Scientist: The surface in question is a helix, with its neighbouring loops and strands, on an amidase domain-containing protein from Ruminococcus gnavus. A nanobody covers it.

Target sequence: MQPKEAYALINAKEYARAHAIIPDFSYRVYLSDCTNFASHILREGGFDPNPDWHYNGDLYPTGNLIWIQASGFVQYWSLIRGYLGEVCTDATEVNAYADEGDFLVWKNSDTYEWYHTQFVQSKNMLAEISCTQHTPNYFNVNFNSRVDSTTFDTNKVYIVDMP

Starting nanobody: QVQLVESGGGLVQAGGSLTLSCVASGRTFSIYAMGWFRQAPGKEREFVAAINRSGDLINYADSVKGRFTISRDDAKNTVYLQMNSLKPEETAVYYCAALVRRRYRTNGGGYDYWGQGTQVTVSS

The two are predicted to dock like this:
Amino acid sequence: MQPKEAYALINAKEYARAHAIIPDFSYRVYLSDCTNFASHILREGGFDPNPDWHYNGDLYPTGNLIWIQASGFVQYWSLIRGYLGEVCTDATEVNAYADEGDFLVWKNSDTYEWYHTQFVQSKNMLAEISCTQHTPNYFNVNFNSRVDSTTFDTNKVYIVDMP
Amino acid sequence: QVQLVESGGGLVQAGGSLTLSCVASGRTFSIYAMGWFRQAPGKEREFVAAINRSGDLINYADSVKGRFTISRDDAKNTVYLQMNSLKPEETAVYYCAALVRRRYRTNGGGYDYWGQGTQVTVSS
């Protein structure tokens, strides 16, 4: 049994803010960098690397599949570490169930591909979340501005529900 | 509360197969993600496999991918672990565990309810 980890949300949010637009070049930057960035945020949020989830520094590839790929990230954090959140099939559910500090992981409903990971930066007084991400890089953009009435026809969002 | 009872453990030759079952009683089975963990003597408990409520999020430990299959049958309140091509190093007590969404828990991560375990012994 591992010691209970304390999520340093303030550190996670500040890291995400500082490196949303200009990456942290102490890490490798991938062409598809969204999950690598999410893992950086969790590390800065106080989660130490371990044999299952780590960045390898100079090794190629840098980090294991759990660190750099959406599929590995969501499975590990939800089912192994127990930060299981809702599976959302529309924007109303995403806004209702996600809170700042959570992660959103996208899956295509037709191909079953896990393809994107976002950090939930904030939630406003209307219970609308805003996200920070790489690929494309942006900071604190309102979730509703990035989706439309057809988005969830072919997608689901899985929440990694952080403390 | 939920009680979890594992069964199907036993002695098996290396390369053999075994199916573990875990029957849940108490609250509705369909609200839980379910997992299998194992602990060999002198080692820490390790993750084996897990499946979410709807069955569309599944994860396996790398050491068992392609050989083990987790499944669930909500009508029988049962989660299964089919273990094929068993290796001696997979000798362990296997535990079933249940996980509710974090927002309904009083602590951080980790599984909420655990069975008593069932022994699997793989002879070489």
């Amino acid at each position: 049994m591992q010691p209970k980890e304390a999520y340093a949300l303030i550190n996670a949010k500040e890291y995400a803010r500082a490196h949303a637009i200009i990456p942290d070049f102490s890490y490798r930057v991938y062409l598809s960098d969204c999950t690598n960035f999410a893992s950086h945020i969790l590390r800065e949020g106080g989660f130490d690397p371990n044999p299952d989830w780590h960045y390898n520094g100079d090794l190629y590839p840098t980090g294991n599949l759990i660190w750099i790929q959406a599929s590995g990230f969501v499975q590990y954090w939800s089912l192994i570490r127990g930060y299981l959140g809702e599976v959302c099939t529309d924007a109303t559910e995403v806004n209702a169930y996600a809170d700042e500090g959570d992660f959103l992981v996208w899956k295509n409903s037709d191909t079953y591909e896990w393809y994107h990971t976002q950090f939930v930066q904030s939630k406003n007084m209307l219970a609308e979340i805003s996200c920070t991400q790489h690929t494309p890089n942006y900071f604190n953009v309102n979730f509703n501005s990035r989706v439309d009435s057809t988005t969830f026809d072919t997608n689901k969002v899985y929440i990694v529900d952080m403390p | 509360q939920v009680q979890l009872v594992e069964s199907g453990g036993g002695l098996v030759q290396a390369g053999g197969s075994l199916t573990l079952s875990c029957v849940a009683s108490g609250r509705t089975f369909s609200i839980y993600a379910m997992g299998w963990f194992r602990q060999a003597p002198g080692k820490e408990r390790e993750f084996v496999a897990a499946i979410n409520r709807s069955g569309d999020l599944i994860n396996y430990a790398d050491s068992v991918k392609g050989r083990f299959t987790i499944s669930r049958d909500d009508a029988k309140n049962t989660v299964y672990l089919q273990m094929n091509s068993l290796k001696p190093e997979e000798t362990a007590v296997y535990y079933c565990a249940a996980l509710v969404r974090r927002r309904y828990r009083t602590n951080g991560g980790g599984y909420d309810y655990w069975g008593q375990g069932t022994q699997v012994t793989v002879s070489s």

Colleague: Every structure and outcome here is computed, not measured. Numbering runs sequentially along each chain, without an antibody scheme. Each new design is compared with the working design, the best so far.

Scientist: The binder's G108, in CDR3, grazes the target's K4 and Y83. Is G108E predicted to be favourable?

Colleague: No, it is unfavourable, and we keep glycine. The model finds no reliable placement for the binder. Glutamate might seem a partner for the lysine, but the loop may need glycine's small size or flexibility.

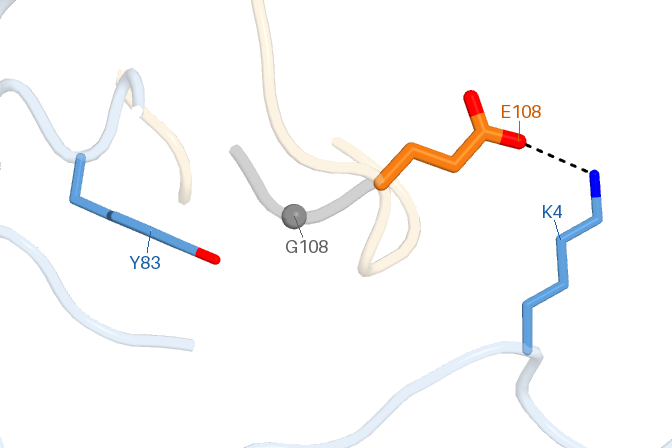
G108E beside the target's K4 and Y83, with the old residue gray, the new one orange and target residues blue. Each close-up shows one of several predicted models, with close polar atoms joined by dashes; the text goes by what most predictions agree on, which may be fewer bonds.

Scientist: D56 in CDR2 forms a salt bridge with the target's K156, hydrogen-bonds to K107 through backbone, and both bonds to and rests against Y158. Is D56V tolerated in the model?

Colleague: No, much predicted affinity is lost, and the docking becomes uncertain. Valine can neither pair with a lysine nor hydrogen-bond through its side chain, which probably explains it.

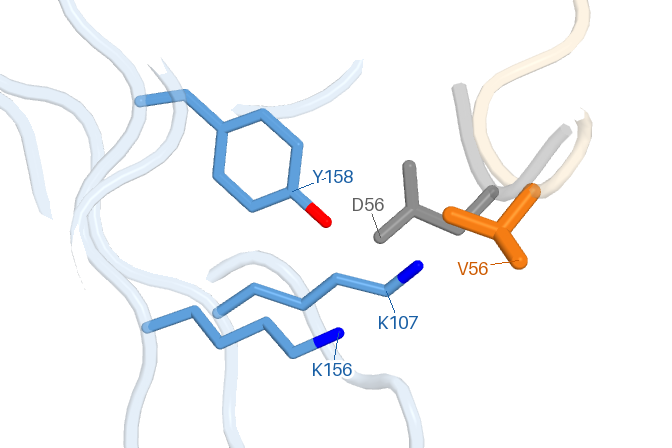
D56V laid onto the earlier pose, with target K107, K156 and Y158.

Scientist: Y111 in CDR3 lies against the target's helix residue L79 and hydrogen-bonds to its backbone. Does Y111I weaken the modelled interaction?

Colleague: Yes, severely, leaving no convincing binding arrangement. Isoleucine is hydrophobic, but it lacks tyrosine's reach and hydroxyl, so nonpolar character alone seems insufficient.

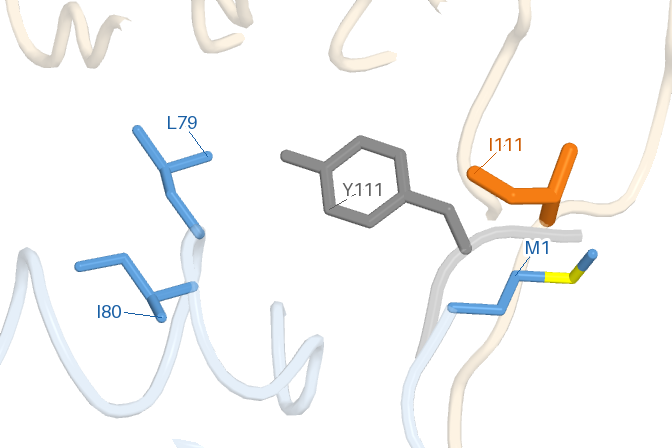
Y111I with target M1, L79 and I80.

Scientist: At that same contact with L79, does Y111N retain, exceed or fall short of the working design's predicted binding?

Colleague: It falls far short, again without a dependable pose. Asparagine can hydrogen-bond, but is probably too short to reach the same backbone. Tyrosine stays.

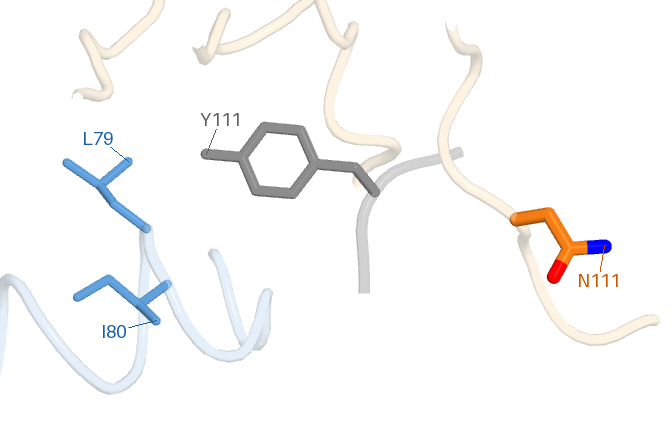
Y111N laid onto the earlier pose, with target L79 and I80.

Scientist: N52 in CDR2 only brushes the target's L79, V87 and Y158. After N52D, is the binder expected to attach better?

Colleague: Yes, it is, and N52D enters the working design. Aspartate keeps the same faint contacts, while the binder's L57 gains packing against the target's V74. The loop may settle differently, though the contacts don't clearly explain the gain.

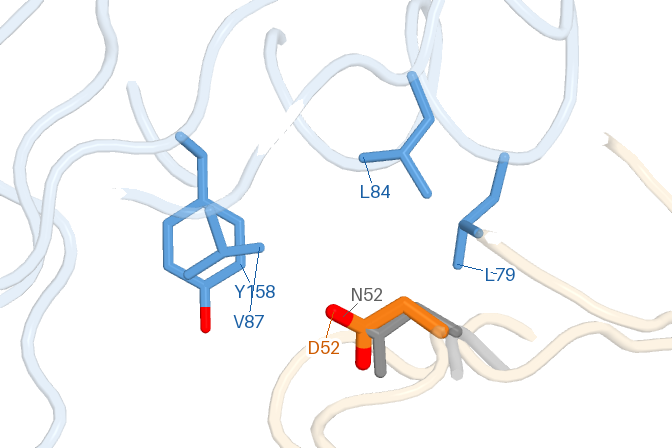
N52D with target L79, L84, V87 and Y158.

Scientist: S54, also in CDR2, has no consistent contact with the target. What does S54I do to predicted binding?

Colleague: It leaves it about unchanged, so serine stays. Isoleucine finds no lasting partner either, although the binder's R101 now meets the target's L84. The added bulk seems to have nothing to grip.

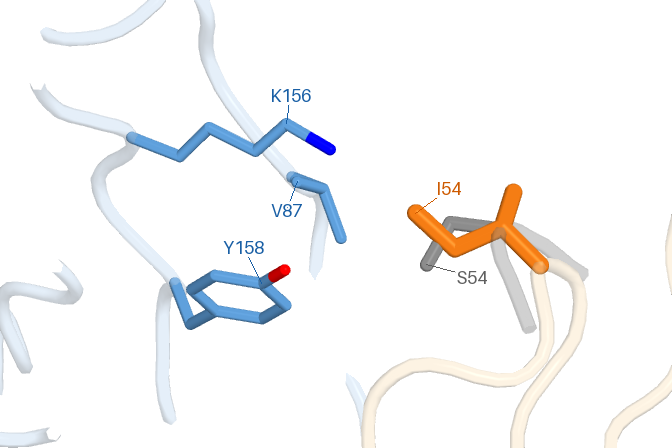
S54I with target V87, K156 and Y158.

Scientist: R105 in CDR3 hydrogen-bonds to the backbone of the target's G82. Is R105K a favourable swap in the model?

Colleague: It is neutral, and we keep arginine. Lysine preserves the charge but only skims G82, suggesting that this particular hydrogen bond contributes little.

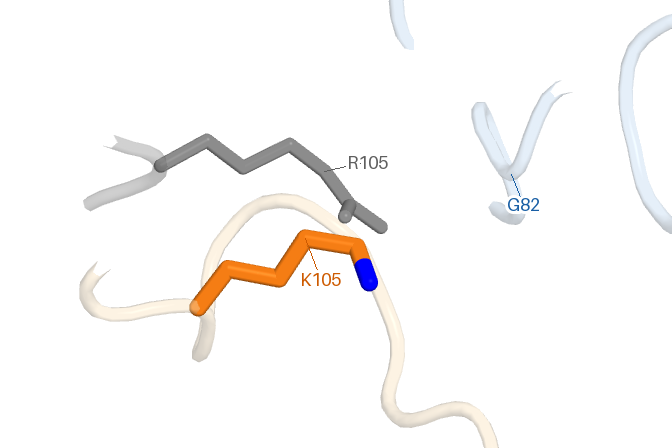
R105K near target G82, with the old binder laid onto the new pose.

Scientist: L99 in CDR3 sits against G82 and L84, in the target loop just beyond the helix. Is L99I tolerated without loss of predicted affinity?

Colleague: Yes, and predicted affinity even improves greatly, so L99I joins N52D. Isoleucine touches the same residues, but its neighbours change. The binder's G110 gains a backbone hydrogen bond with the target's G82, and Y111 packs there too. R105 gains a salt bridge to the target's D161, while R101 loses one to the target's E86. Branching closer to the backbone may brace CDR3 in a better-fitting shape.

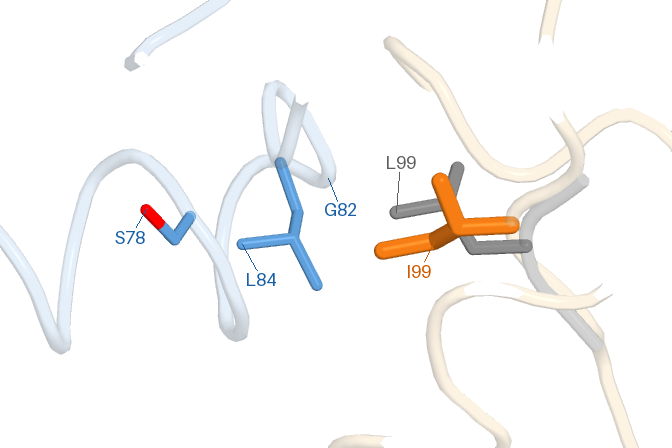
L99I with target S78, G82 and L84.

Scientist: The binder's Y111 now rests on G82 as well as L79, keeping its hydrogen bond. Does Y111N weaken the modelled interaction in this setting?

Colleague: Yes, drastically, and no credible pose emerges. The improved CDR3 apparently still depends on the tyrosine.

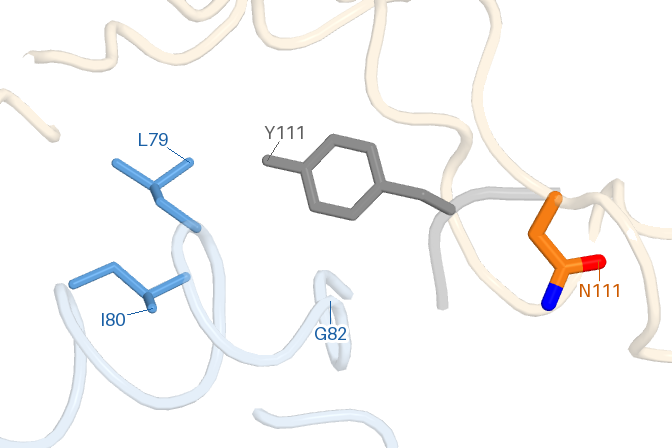
Y111N with target L79, I80 and G82.

Scientist: The binder's S54 now lightly touches the target's Y158. How does S54G compare with the working design in predicted binding?

Colleague: It falls far short. Glycine makes no regular contact, and Y32 in CDR1 loses its hold on the target's L84, G85 and E86, while the binder's R53 and R101 move onto that stretch. Since isoleucine was tolerated earlier, the likely problem is that glycine loosens CDR2 and lets the interface shift.

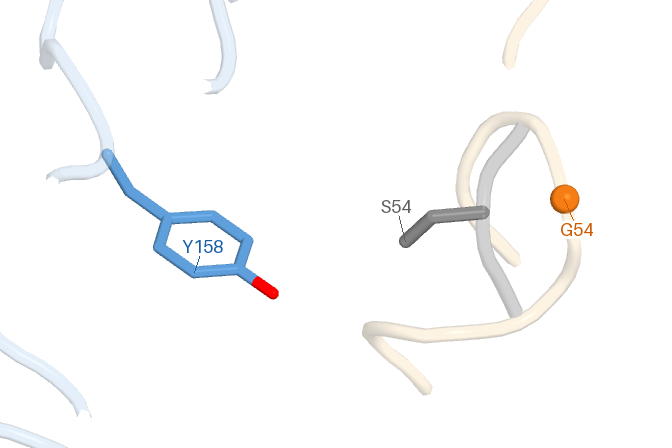
S54G near target Y158.

Scientist: G110 in CDR3 makes backbone-to-backbone hydrogen bonds with the target's R81 and G82. With G110P, is the binder expected to attach better?

Colleague: No, about as before, so glycine remains. Proline has no backbone NH to donate, and the bonds give way to packing against the target's R81, G82 and Y83. One kind of contact may offset the other.

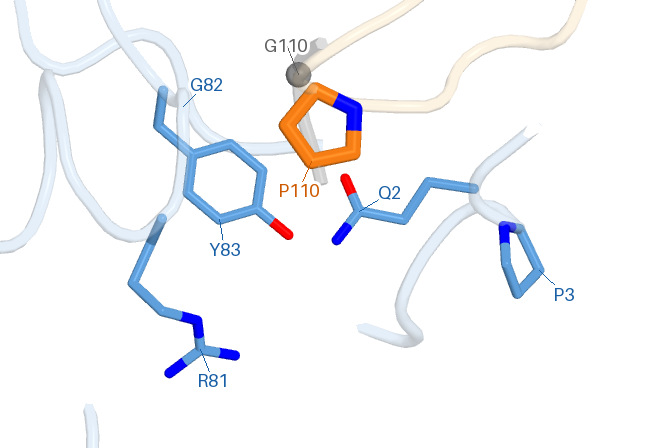
G110P with target R81, G82 and Y83 among the residues drawn.

Scientist: L57 in CDR2 nestles among the target's V74, Q75, L79, W114 and Y158. What does L57D do to modelled binding?

Colleague: It impairs it badly, and the binder has no well-defined position. Those surroundings are largely nonpolar and aromatic, so aspartate would probably shed water without finding a compensating charge.

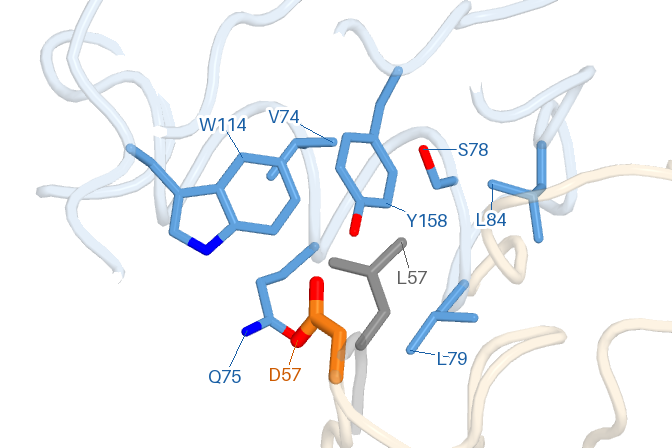
L57D laid onto the earlier pose, with target residues including V74, Q75, L79, W114 and Y158.

Scientist: Consider the binder's Y111, with its packing on L79 and G82 and its bond to the L79 backbone. Is Y111F predicted to be favourable?

Colleague: No, it is strongly unfavourable. Phenylalanine makes only glancing contact with L79. The binder's N59 loses its bond to the target's Q75 and its packing on L79, and I99 leaves L84, although R101 regains its salt bridge to E86. Only the hydroxyl is removed, so its hydrogen bond probably anchors the ring. That fits the isoleucine and asparagine results too.

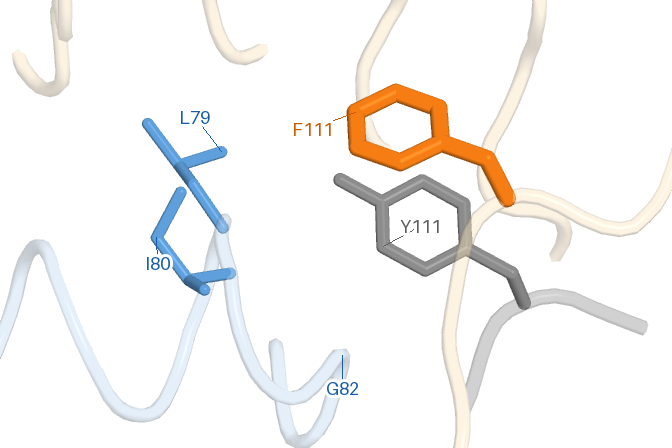
Y111F with target L79, I80 and G82.

Scientist: I51 in CDR2 makes no sustained contact with the target. Is I51L tolerated in the model?

Colleague: Yes, and predicted affinity improves, so I51L is carried forward with N52D/L99I. Leucine just reaches the target's L79, and the binder's R102 gains packing against the target's D99. So little changes locally that the effect may be indirect, through how CDR2 is supported.

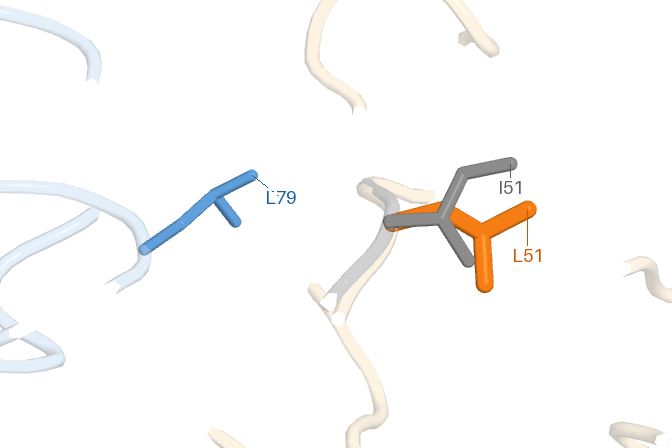
I51L near target L79.

Scientist: I58 in CDR2 lies at the fringe of the target's Q75 and L79. Does I58L weaken the predicted interaction?

Colleague: Yes, greatly, even though leucine packs against the target's L79, W114 and Y158. The binder's F47 moves from the target's I80 to Q75 and L79, A50 leaves L79, and Y32 loses its hydrogen bond to E86, while D52 gains one to Y158. Leucine seems to pull the binder into a poorer alignment, so extra contacts at one position can cost the whole interface.

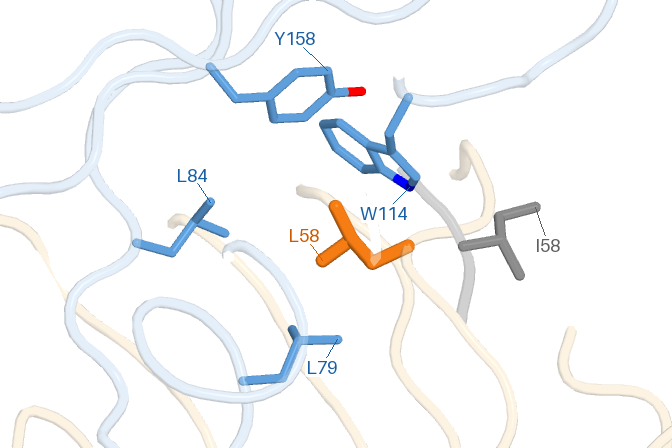
I58L with target L79, L84, W114 and Y158, the old binder laid onto the new pose.

Scientist: A33 in CDR1 has slight contact with the target's L79 and L84. Does A33Y retain, exceed or fall short of the working design's modelled binding?

Colleague: It falls far short, with no trustworthy docking. There is probably too little room for a tyrosine ring between the binder and those leucines.

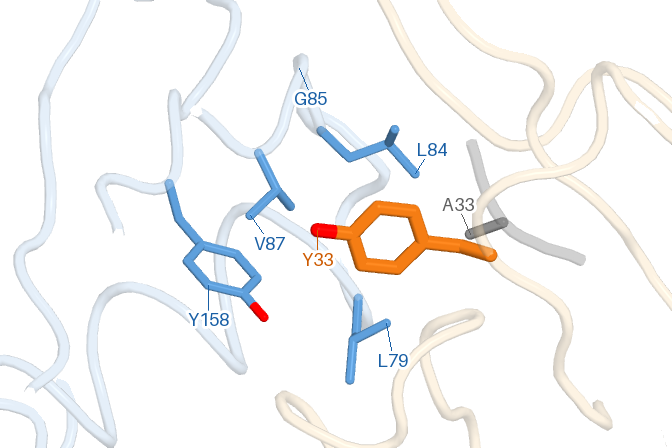
A33Y with target L79, L84, G85, V87 and Y158.

Scientist: The binder's I99 presses against the target's G82 and L84. After I99V, is attachment expected to be better?

Colleague: No, about the same, and isoleucine stays. Valine keeps G82 but loses L84. Elsewhere, the binder's R105 bonds to the backbone of D161 and Y111 meets R81, while L57 leaves Q75 and R102 leaves the target's D99. Valine and isoleucine both branch at the first side-chain carbon, which suggests that this shape matters more than reaching L84.

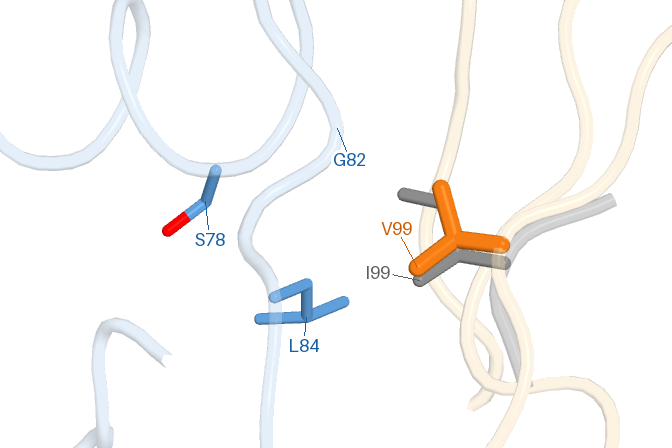
I99V with target S78, G82 and L84.

Scientist: The binder's I58 still only grazes Q75 and L79. What does I58M do to predicted binding?

Colleague: It leaves it essentially unchanged, so we keep isoleucine. Methionine makes the same light contacts. Its flexible, unbranched chain may fit without the shift that accompanies leucine.

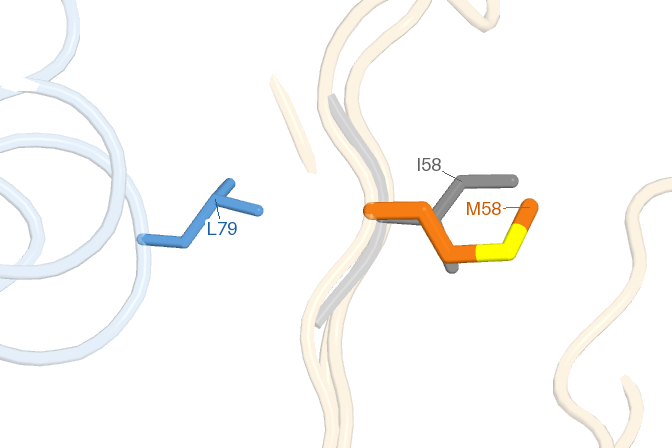
I58M near target L79.

Scientist: Which design comes out best overall?

Colleague: The one carrying I51L/N52D/L99I. It is predicted to bind far better than the starting nanobody, with a confidently modelled interface.

Final sequence: QVQLVESGGGLVQAGGSLTLSCVASGRTFSIYAMGWFRQAPGKEREFVAALDRSGDLINYADSVKGRFTISRDDAKNTVYLQMNSLKPEETAVYYCAAIVRRRYRTNGGGYDYWGQGTQVTVSS

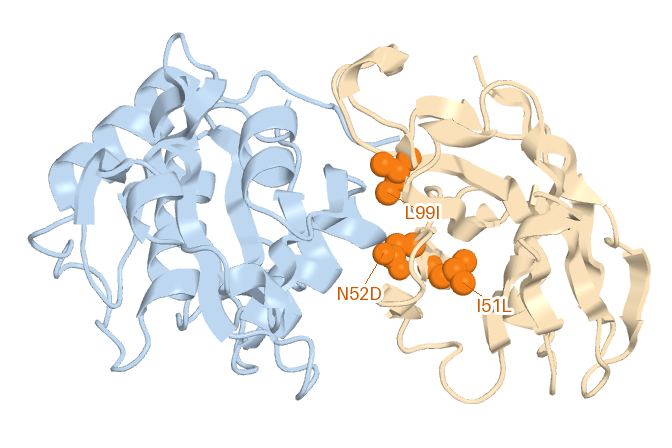
The final complex, with the target pale blue, the binder pale orange and the side chains that differ from the start as orange spheres.

Scientist: What does this target want from a binder?

Colleague: The predictions favor a close fit around the target's L79 and the loop after it. On the binder, that means tyrosine at 111, hydroxyl included, to bond to the helix backbone, and a hydrophobic residue such as leucine at 57 to fill the patch beside the target's W114 and Y158. Position 99 does best with isoleucine or valine against G82. Aspartate at 56 suits the target's K107, K156 and Y158, and leucine at 51 and aspartate at 52 appear to help indirectly.

The binder's R102 and R105 face an acidic patch, R102 pairing with the target's D99, D102 and D161, and R105 with D161. The binder's Y32, F47, A50 and N59 add further contacts, though no swap tests them or R102.

The predictions argue against replacing Y111, putting a negative charge at 57 or removing the one at 56. They also disfavor a bulky ring at 33, glutamate at 108, glycine at 54 and leucine at 58. Even a residue that hardly touches the target may need the right shape to keep the main contacts aligned.